# Fitting a nanobody to the acidic and aromatic face of an MPN domain

A surface that mixes exposed hydrophobic side chains with carboxylates poses an awkward chemical problem: a binder has to cover the first without stripping water from the second and leaving them unpartnered. This site on an MPN domain-containing protein had both, with aromatic rings and prolines lying near a series of glutamates. The binder was a nanobody (VHH). All structures here were predicted, and each effect on binding was judged from those models rather than measured.

Target sequence: MIVLDNDVQKIIVQHAVDTYPDECCGFLYGNEDSNGRRIISLARVVKNAKDGDKGRRFEISPQDYIAAEKYAEEQQLELLGVYHSHPDHPAIPSEHDRAAAQPFFSYLIISVNNKEPGAIRSWRLNDDGQFDEENNHLITM

Starting nanobody: QVQLQESGGGLVQPGGSLRLSCAASGSIYREYPLGWYRQPPGKQREWVATIFLSGRTYYADSVKGRFAISRDNAKNTVYLQMNDLKPEDTAVYYCNAAFSTDNSWGQGTQVTVSS

Predicted structure:
Amino acid sequence: MIVLDNDVQKIIVQHAVDTYPDECCGFLYGNEDSNGRRIISLARVVKNAKDGDKGRRFEISPQDYIAAEKYAEEQQLELLGVYHSHPDHPAIPSEHDRAAAQPFFSYLIISVNNKEPGAIRSWRLNDDGQFDEENNHLITM
Amino acid sequence: QVQLQESGGGLVQPGGSLRLSCAASGSIYREYPLGWYRQPPGKQREWVATIFLSGRTYYADSVKGRFAISRDNAKNTVYLQMNDLKPEDTAVYYCNAAFSTDNSWGQGTQVTVSS
């Protein structure tokens, strides 16, 4: 289960809309409680490093992953996941998303349809290397 | 040349224990989180556990509570302590860096759990 603070949700939505029709991406920071719930209290924008087709793909450099882990330590938070947007596509991970995914991260996807924000859904790799949607609601309304 | 070297595999009975070692080059050890992966017979390689530079650990659901990943900074070595081993833990075990796009897998170390 993943829960976004309101400010985090606002940042992610605005970033996705502003980047449309390209995919945006960024990092999710927070803490995991004793029940395995992930509370996301900070989001940080990162450059989509994909050469070429950013409308259908995103990429985060190895250096940006390492910098994000260092930032988490400095903030006394945990690096818990990545968000990215799907312009004009559902908030469902692609095969490219699956192939690039880390098993310990939550993957938050926001759809943006014709500049309007849509669904936000969260996904994690299971032991078979396939995405399962994280249980319960991604957003506390 | 060789940046990661696995060792410690062997034959063990169900319920037994084994400790795997991953000796890493100093640069890989200091710069990247390190993880254990395994390839069971006839299956794709799967993630087992990862340890971050901070010491924070993550585990696959199938091994939580039975396996423990740790690191020894003095030896640039990551360990996988495997307890309560089951036949389904039989696999070749590999270590590798997280976040790397390099598909440089070592030879691995064979773990066989058999009655």

Residues are numbered sequentially along each chain, not by an antibody scheme.

In the starting model, the nanobody's W47, T50, F52, Y58, A98 and F99 gathered around the target's P103–F105 loop. Its Y32, F52, S54 and F99 met the target helix bearing Y65, I66, E69 and E73. R56 formed a salt bridge with the target's E78, and the framework residues D61 and S62 hydrogen-bonded to the target's D127.

Each step mutated the best design so far and was compared with it. Mutations were carried forward only when the predicted effect was positive.

## CDR2 and CDR3 along the target helix

Step 1 was S54R, and its predicted effect was positive. The serine in CDR2 had simply rested against the target's E73. Arginine made a salt bridge with that glutamate, lay along E69 and K70, and hydrogen-bonded to E69 through its backbone. The nanobody shifted, bringing W47 onto the target's F104, L53 onto I66 and the G55 backbone to E69, while giving up R56's contact with E78 and the backbone bonds to D127. A long, cationic side chain plausibly suited this acidic helix, and R54 was kept.

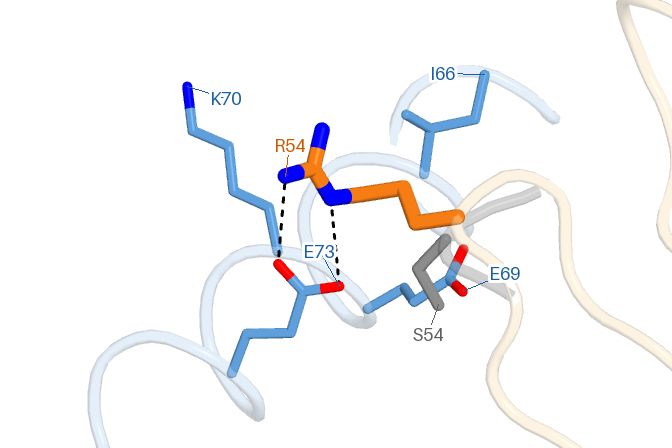
S54R near the target's I66, E69, K70 and E73, with the old binder laid onto the new pose; old side chains are gray, new ones orange and target residues blue. Throughout, dashed lines are the polar contacts of just the one model drawn; some don't hold up in repeat predictions, and the text doesn't count them.

Step 2, E31Y/F99L/N103A, had a strongly negative predicted effect. The nanobody could no longer be placed reliably on the target. E31 in CDR1 had only grazed the target's P62, and N103 in CDR3 had no consistent partner, whereas F99 had sat among the target's Y65, Q102, F104 and F105. Losing that ring was the natural suspect, though the mutations were not separated.

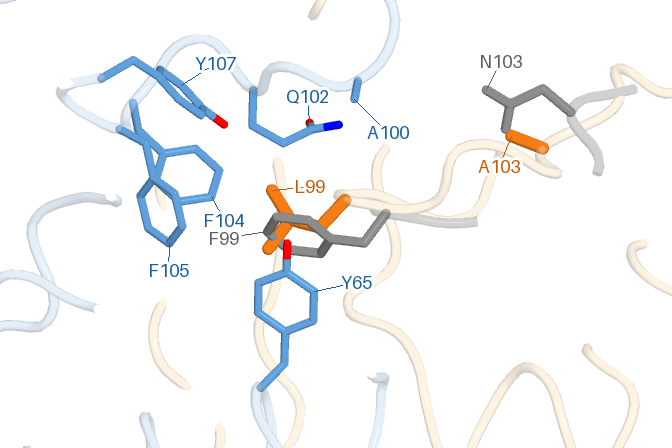
F99L and N103A, with the target's Y65, Q102, F104 and F105.

For F52G/R56H in step 3, the predicted effect was also large and negative. F52 had spanned the target's E69 and F104, and glycine held neither. R56 had lain against E69 and hydrogen-bonded to it and to the target's L77 backbone; histidine just touched E78. The G55 backbone bond to E69 went too. CDR2 had apparently lost both nonpolar bulk and polar anchoring.

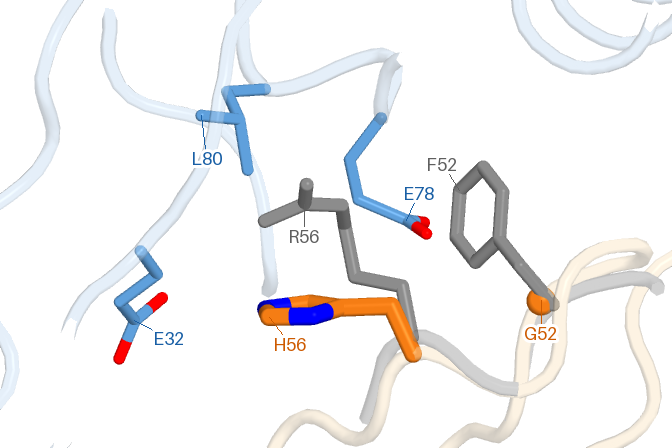
R56H and F52G, with the old binder laid onto the new pose, near the target's E32, E78 and L80.

Step 4 combined F52M/R54S/F99G, with a negative predicted effect. Methionine preserved position 52's contacts with the target's E69 and F104. Serine hydrogen-bonded to E69 but gave up the E73 salt bridge, and glycine replaced F99's aromatic contacts with a backbone-to-backbone bond to the target's A99. In the shifted pose, L53 reached the target's P62, but L53, G55 and R56 lost their backbone bonds to E69. The new contacts seemed a poor return for the old.

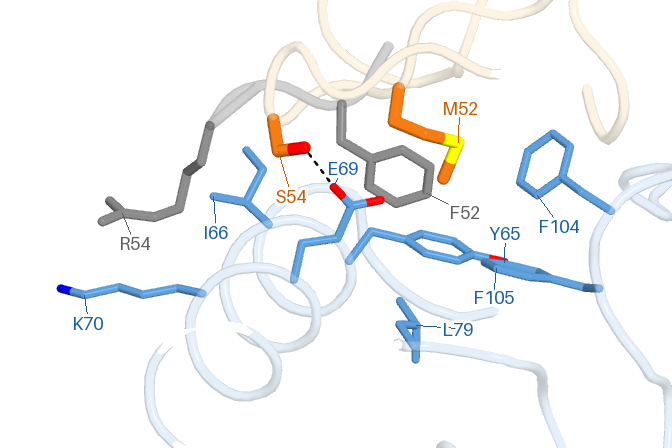
F52M and R54S, with the target's Y65, I66, E69, K70 and F104.

## CDR2 between the helix and the neighboring strands

Y32R/R56D/Y58F came in step 5, and the predicted effect was sharply negative. No dependable binding geometry emerged. Y32 had been touching the target's P62, R56 had engaged E69, and Y58 had leaned on F104 while hydrogen-bonding to the target's L79 backbone. Aspartate brought negative charge toward the glutamates, and phenylalanine lacked Y58's hydroxyl. Either could have hurt, as could the new charge in CDR1.

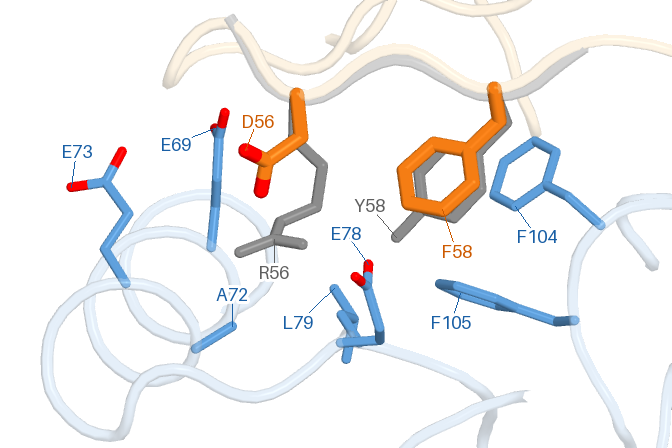
R56D and Y58F, with the variant laid onto the earlier pose, near the target's E69, E73, E78, L79 and F104.

In step 6, R54S/F99G gave a strongly negative predicted effect. The mutations removed the salt bridge to the target's E73 and the ring beside its Y65 and F104, and the model did not settle on a trustworthy complex. The same pair had done less damage alongside F52M in step 4, a difference the contacts did not explain.

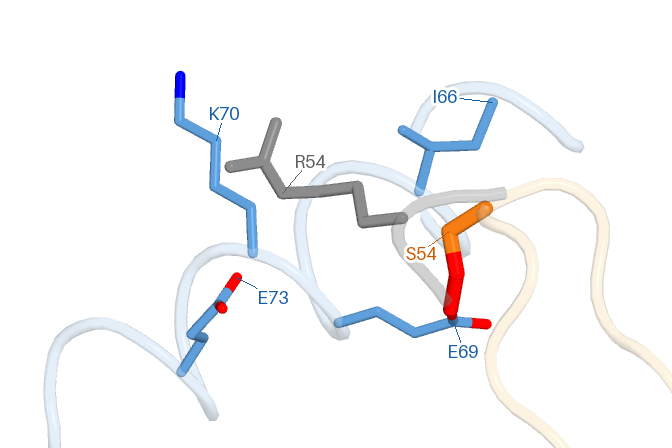
R54S beside the target's I66, E69, K70 and E73.

Step 7 introduced F52Q/R56P/Y58D, for a heavily negative predicted effect. The nanobody's placement was again uncertain. Two rings that had covered the target's F104 became polar side chains, one of them an acid near E78. Proline could not reproduce R56's hydrogen bonds to the target's E69 and L77 and may have distorted the loop as well.

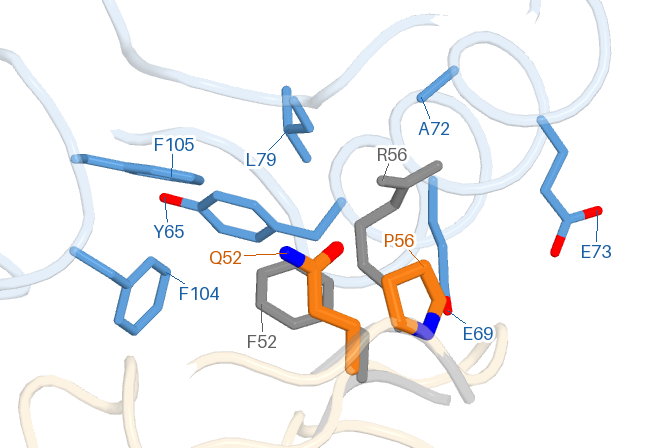
F52Q and R56P, with the variant laid onto the earlier pose, near the target's E69, E73 and F104.

The predicted effect of Y58H, alone in step 8, was negative. Histidine still touched the target's F104 but lost tyrosine's hydrogen bond to the L79 backbone, presumably because it was too short. As the nanobody moved, R56 regained the target's E78, but L53 left I66 and R54 left E69. Touching F104 was apparently only part of what position 58 contributed.

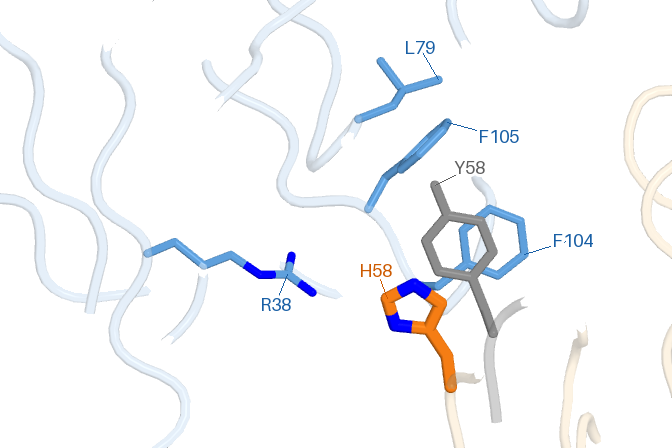
Y58H among the target's R38, L79, F104 and F105.

## The aromatic patch and its rim

Step 9 tested F52M/R54S/F99L, and the predicted effect was strongly negative. Methionine again held the target's E69 and F104, while serine kept only a backbone bond to E69, which G55 and R56 both released. Leucine reached the target's Y65 and Q102 but missed F104 and F105. This variant differed from step 4 only at position 99 and fared worse than with glycine there, so hydrophobicity alone seemed no substitute for a ring.

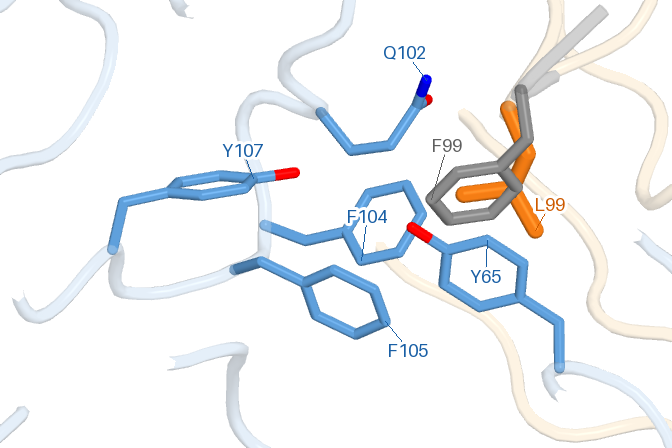
F99L with the target's Y65, Q102, F104 and F105.

With R54S/Y58F/F99G in step 10, the predicted effect was far into the negative. The groups that had engaged the target's E73, its L79 backbone and its aromatic patch were all removed, and no convincing complex formed. Since R54S/F99G had already done that in step 6, this revealed little about Y58F.

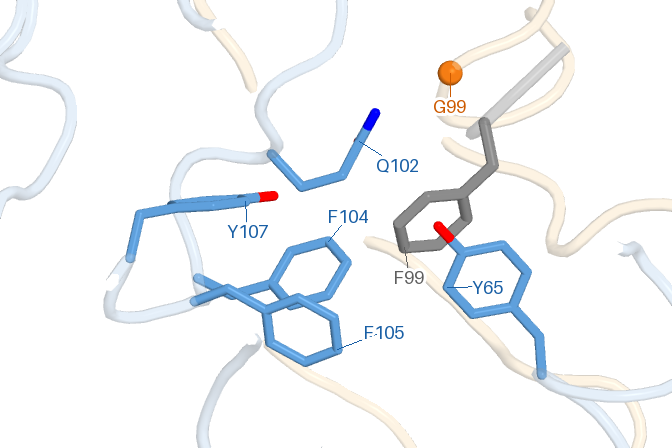
F99G, with the variant laid onto the earlier pose, near the target's Y65, Q102, F104 and F105.

Step 11 made E31D/Y58L/T101A, to strongly negative predicted effect. The model could not position the nanobody with any certainty. E31 had only brushed the target's P62, and T101 in CDR3 had no lasting contact. That pointed tentatively to Y58L, since leucine could offer F104 a nonpolar surface but had no side-chain donor for the target's L79 backbone.

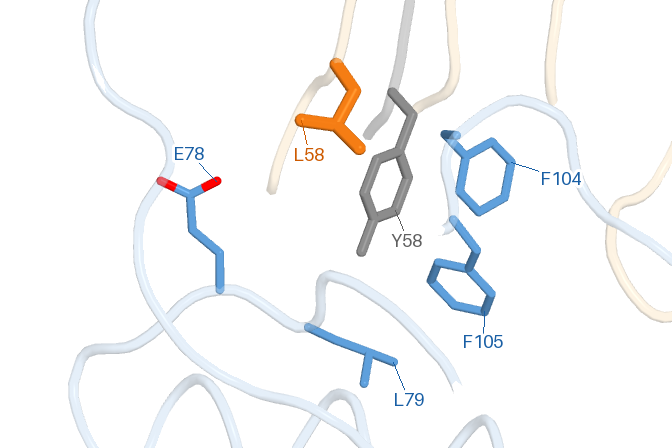
Y58L beside the target's E78, L79, F104 and F105.

Y58K/F99Y followed in step 12, with a positive predicted effect. Lysine gave up the bond to the target's L79 but stayed against F104 and formed salt bridges with the target's E32 and E78, despite the like charge of its R38 nearby. Tyrosine retained F99's contacts with Y65, Q102, F104 and F105 and added a hydrogen bond to E69.

The pose shifted, so that Y32 met the target's I66, R56 returned to E78 and the D61 backbone rejoined D127. L53 left I66, and both L53 and R54 lost backbone bonds to E69. Each new side chain seemed to cover nonpolar surface while presenting a polar tip to a carboxylate. Both were carried forward, although their separate shares were unknown.

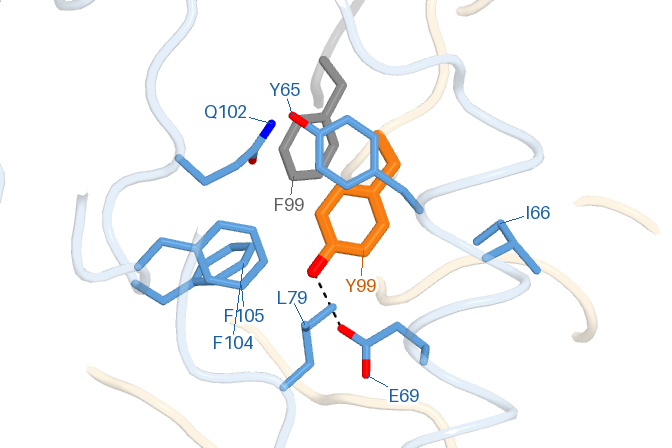
F99Y with the target's Y65, E69, Q102, F104 and F105.

For step 13, E31W/F52W/R56L, the predicted effect was severely negative. No reliable arrangement of the two proteins was found. Leucine could not replace R56's salt bridge to the target's E78, and tryptophan may have crowded the space F52 occupied between E69 and F104. The other tryptophan replaced a residue that had merely skimmed the target's I66.

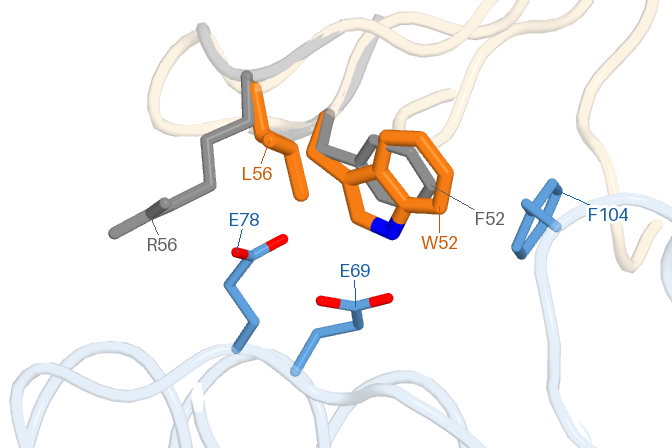
F52W and R56L, with the variant laid onto the earlier pose, near the target's E69, E78 and F104.

## The edge near the target's P62 and the adjoining helix

Step 14, S100H, was neutral in its predicted effect. The CDR3 serine had been at the margin of the target's P62, and histidine found no stable partner. The D61 backbone bond to the target's D127 and A98's contact with F104 disappeared without evident cost, suggesting that neither was essential. S100 stayed.

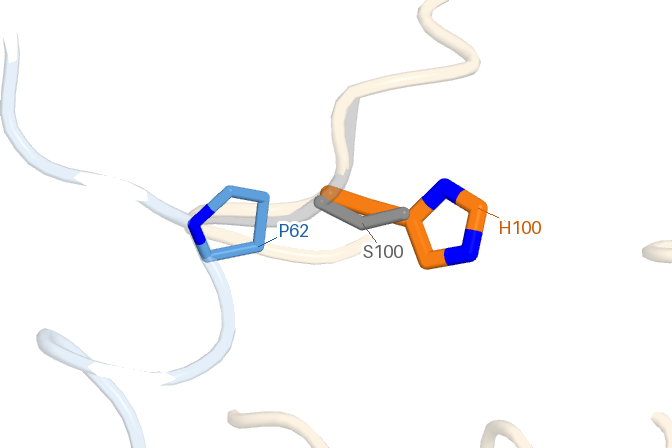
S100H near the target's P62.

E31L/P33F/T101R, in step 15, produced a large negative predicted effect. Leucine moved onto the target's P62. P33 in CDR1 had scarcely met the helix, but phenylalanine reached Y65, Q102, F104 and F105, the patch Y99 had occupied. Position 101 left P62, and its arginine lay against the target's H96, A99 and A100, hydrogen-bonding to H96 but approaching the positive K50. In this altered pose, R56 lost the target's E78 and D61 lost D127. The new contacts probably came at the expense of a better overall fit.

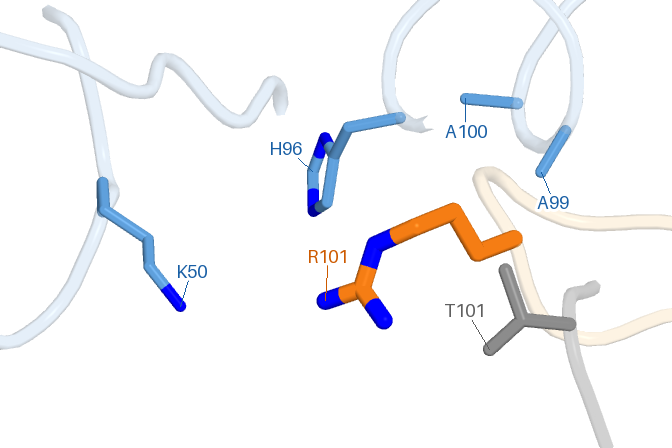
T101R, with the old binder laid onto the new pose, near the target's K50, H96, A99 and A100.

Step 16 applied F52M/R54S/Y99F, and the predicted effect was negative. Methionine once more maintained the contacts with the target's E69 and F104. R54 had lain against E73 and hydrogen-bonded to the target's L77 backbone, whereas serine hardly reached the helix. Phenylalanine kept the aromatic patch and touched I66 but lost the hydrogen bond to E69. The polar losses at 54 and 99 were the likeliest cause.

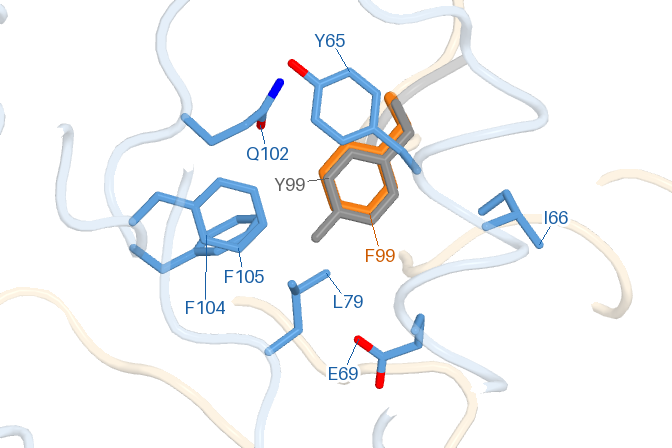
Y99F with the target's Y65, I66, E69, F104 and F105.

T101V in step 17 had essentially no predicted effect. Valine, which has nearly the shape of threonine, rested on the target's P62 just as T101 had. The hydroxyl therefore appeared dispensable, but removing it brought no gain, and the mutation was not kept.

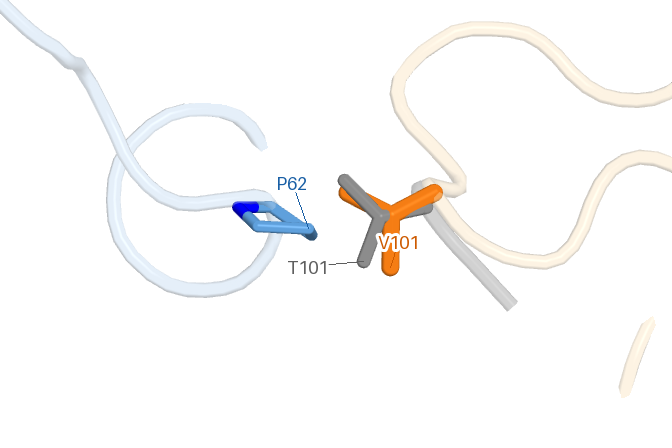
T101V against the target's P62.

Step 18 brought L53V/S100L/T101N, and the predicted effect was positive. Valine in CDR2, like the leucine before it, had no persistent target contact. L100 only grazed the target's P62, as serine had, and N101 rested on it, as threonine had. These unchanged contacts did not account for the gain. All three mutations were kept.

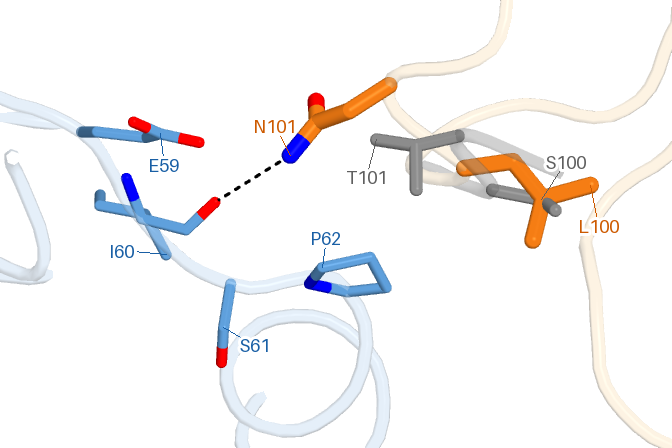
T101N and S100L near the target's E59, I60, S61 and P62.

## The resulting complex

The best design overall came from step 18 and carried L53V/S54R/Y58K/F99Y/S100L/T101N. Its interface was modelled with confidence, and the combined predicted effect relative to the start was strongly positive.

Final nanobody: QVQLQESGGGLVQPGGSLRLSCAASGSIYREYPLGWYRQPPGKQREWVATIFVRGRTKYADSVKGRFAISRDNAKNTVYLQMNDLKPEDTAVYYCNAAYLNDNSWGQGTQVTVSS

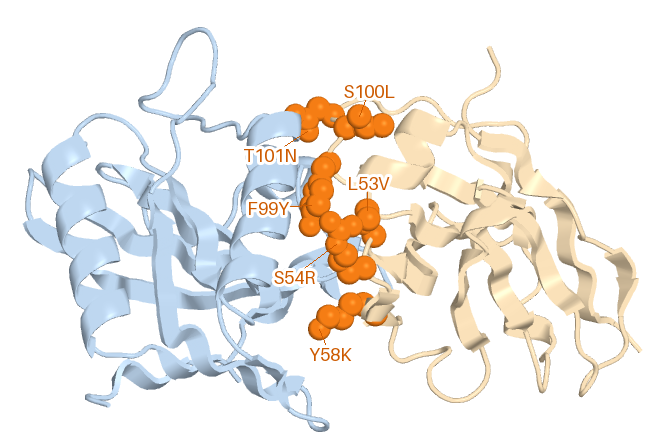
The whole final complex, with the target pale blue, the binder pale orange and side chains that differ from the start as orange spheres.

## What this target wants from a binder

The predictions favored a covered aromatic patch with polar partners for the glutamates around it. The target's F104 was the hub, contacted by the nanobody's W47, T50, F52, K58, A98 and Y99. Position 99 was best served by an aromatic ring, and the tyrosine in the best design also reached the target's E69. Position 52 appeared to need a moderately large hydrophobic side chain: phenylalanine fitted, and methionine kept the same contacts, though only in variants that fared worse overall.

Along CDR2, the models favored long, positive side chains, with R54 facing the target's E73, R56 facing E78, and K58 between E32 and E78. Only R54 was shown to help as a single mutation. Position 58 seemed to need enough reach to touch F104 and still make a polar bond beyond it. The edge near the target's P62 was more tolerant, accepting serine, histidine or leucine at 100 and threonine, valine or asparagine at 101.

The predictions argued against acids at 56 or 58, shortening the CDR2 arginines, and removing the ring at 99. Variants that added bulky rings to CDR1 also fared poorly. Most of these warnings came from combined mutations, so they apply more firmly to the pattern than to any one substitution.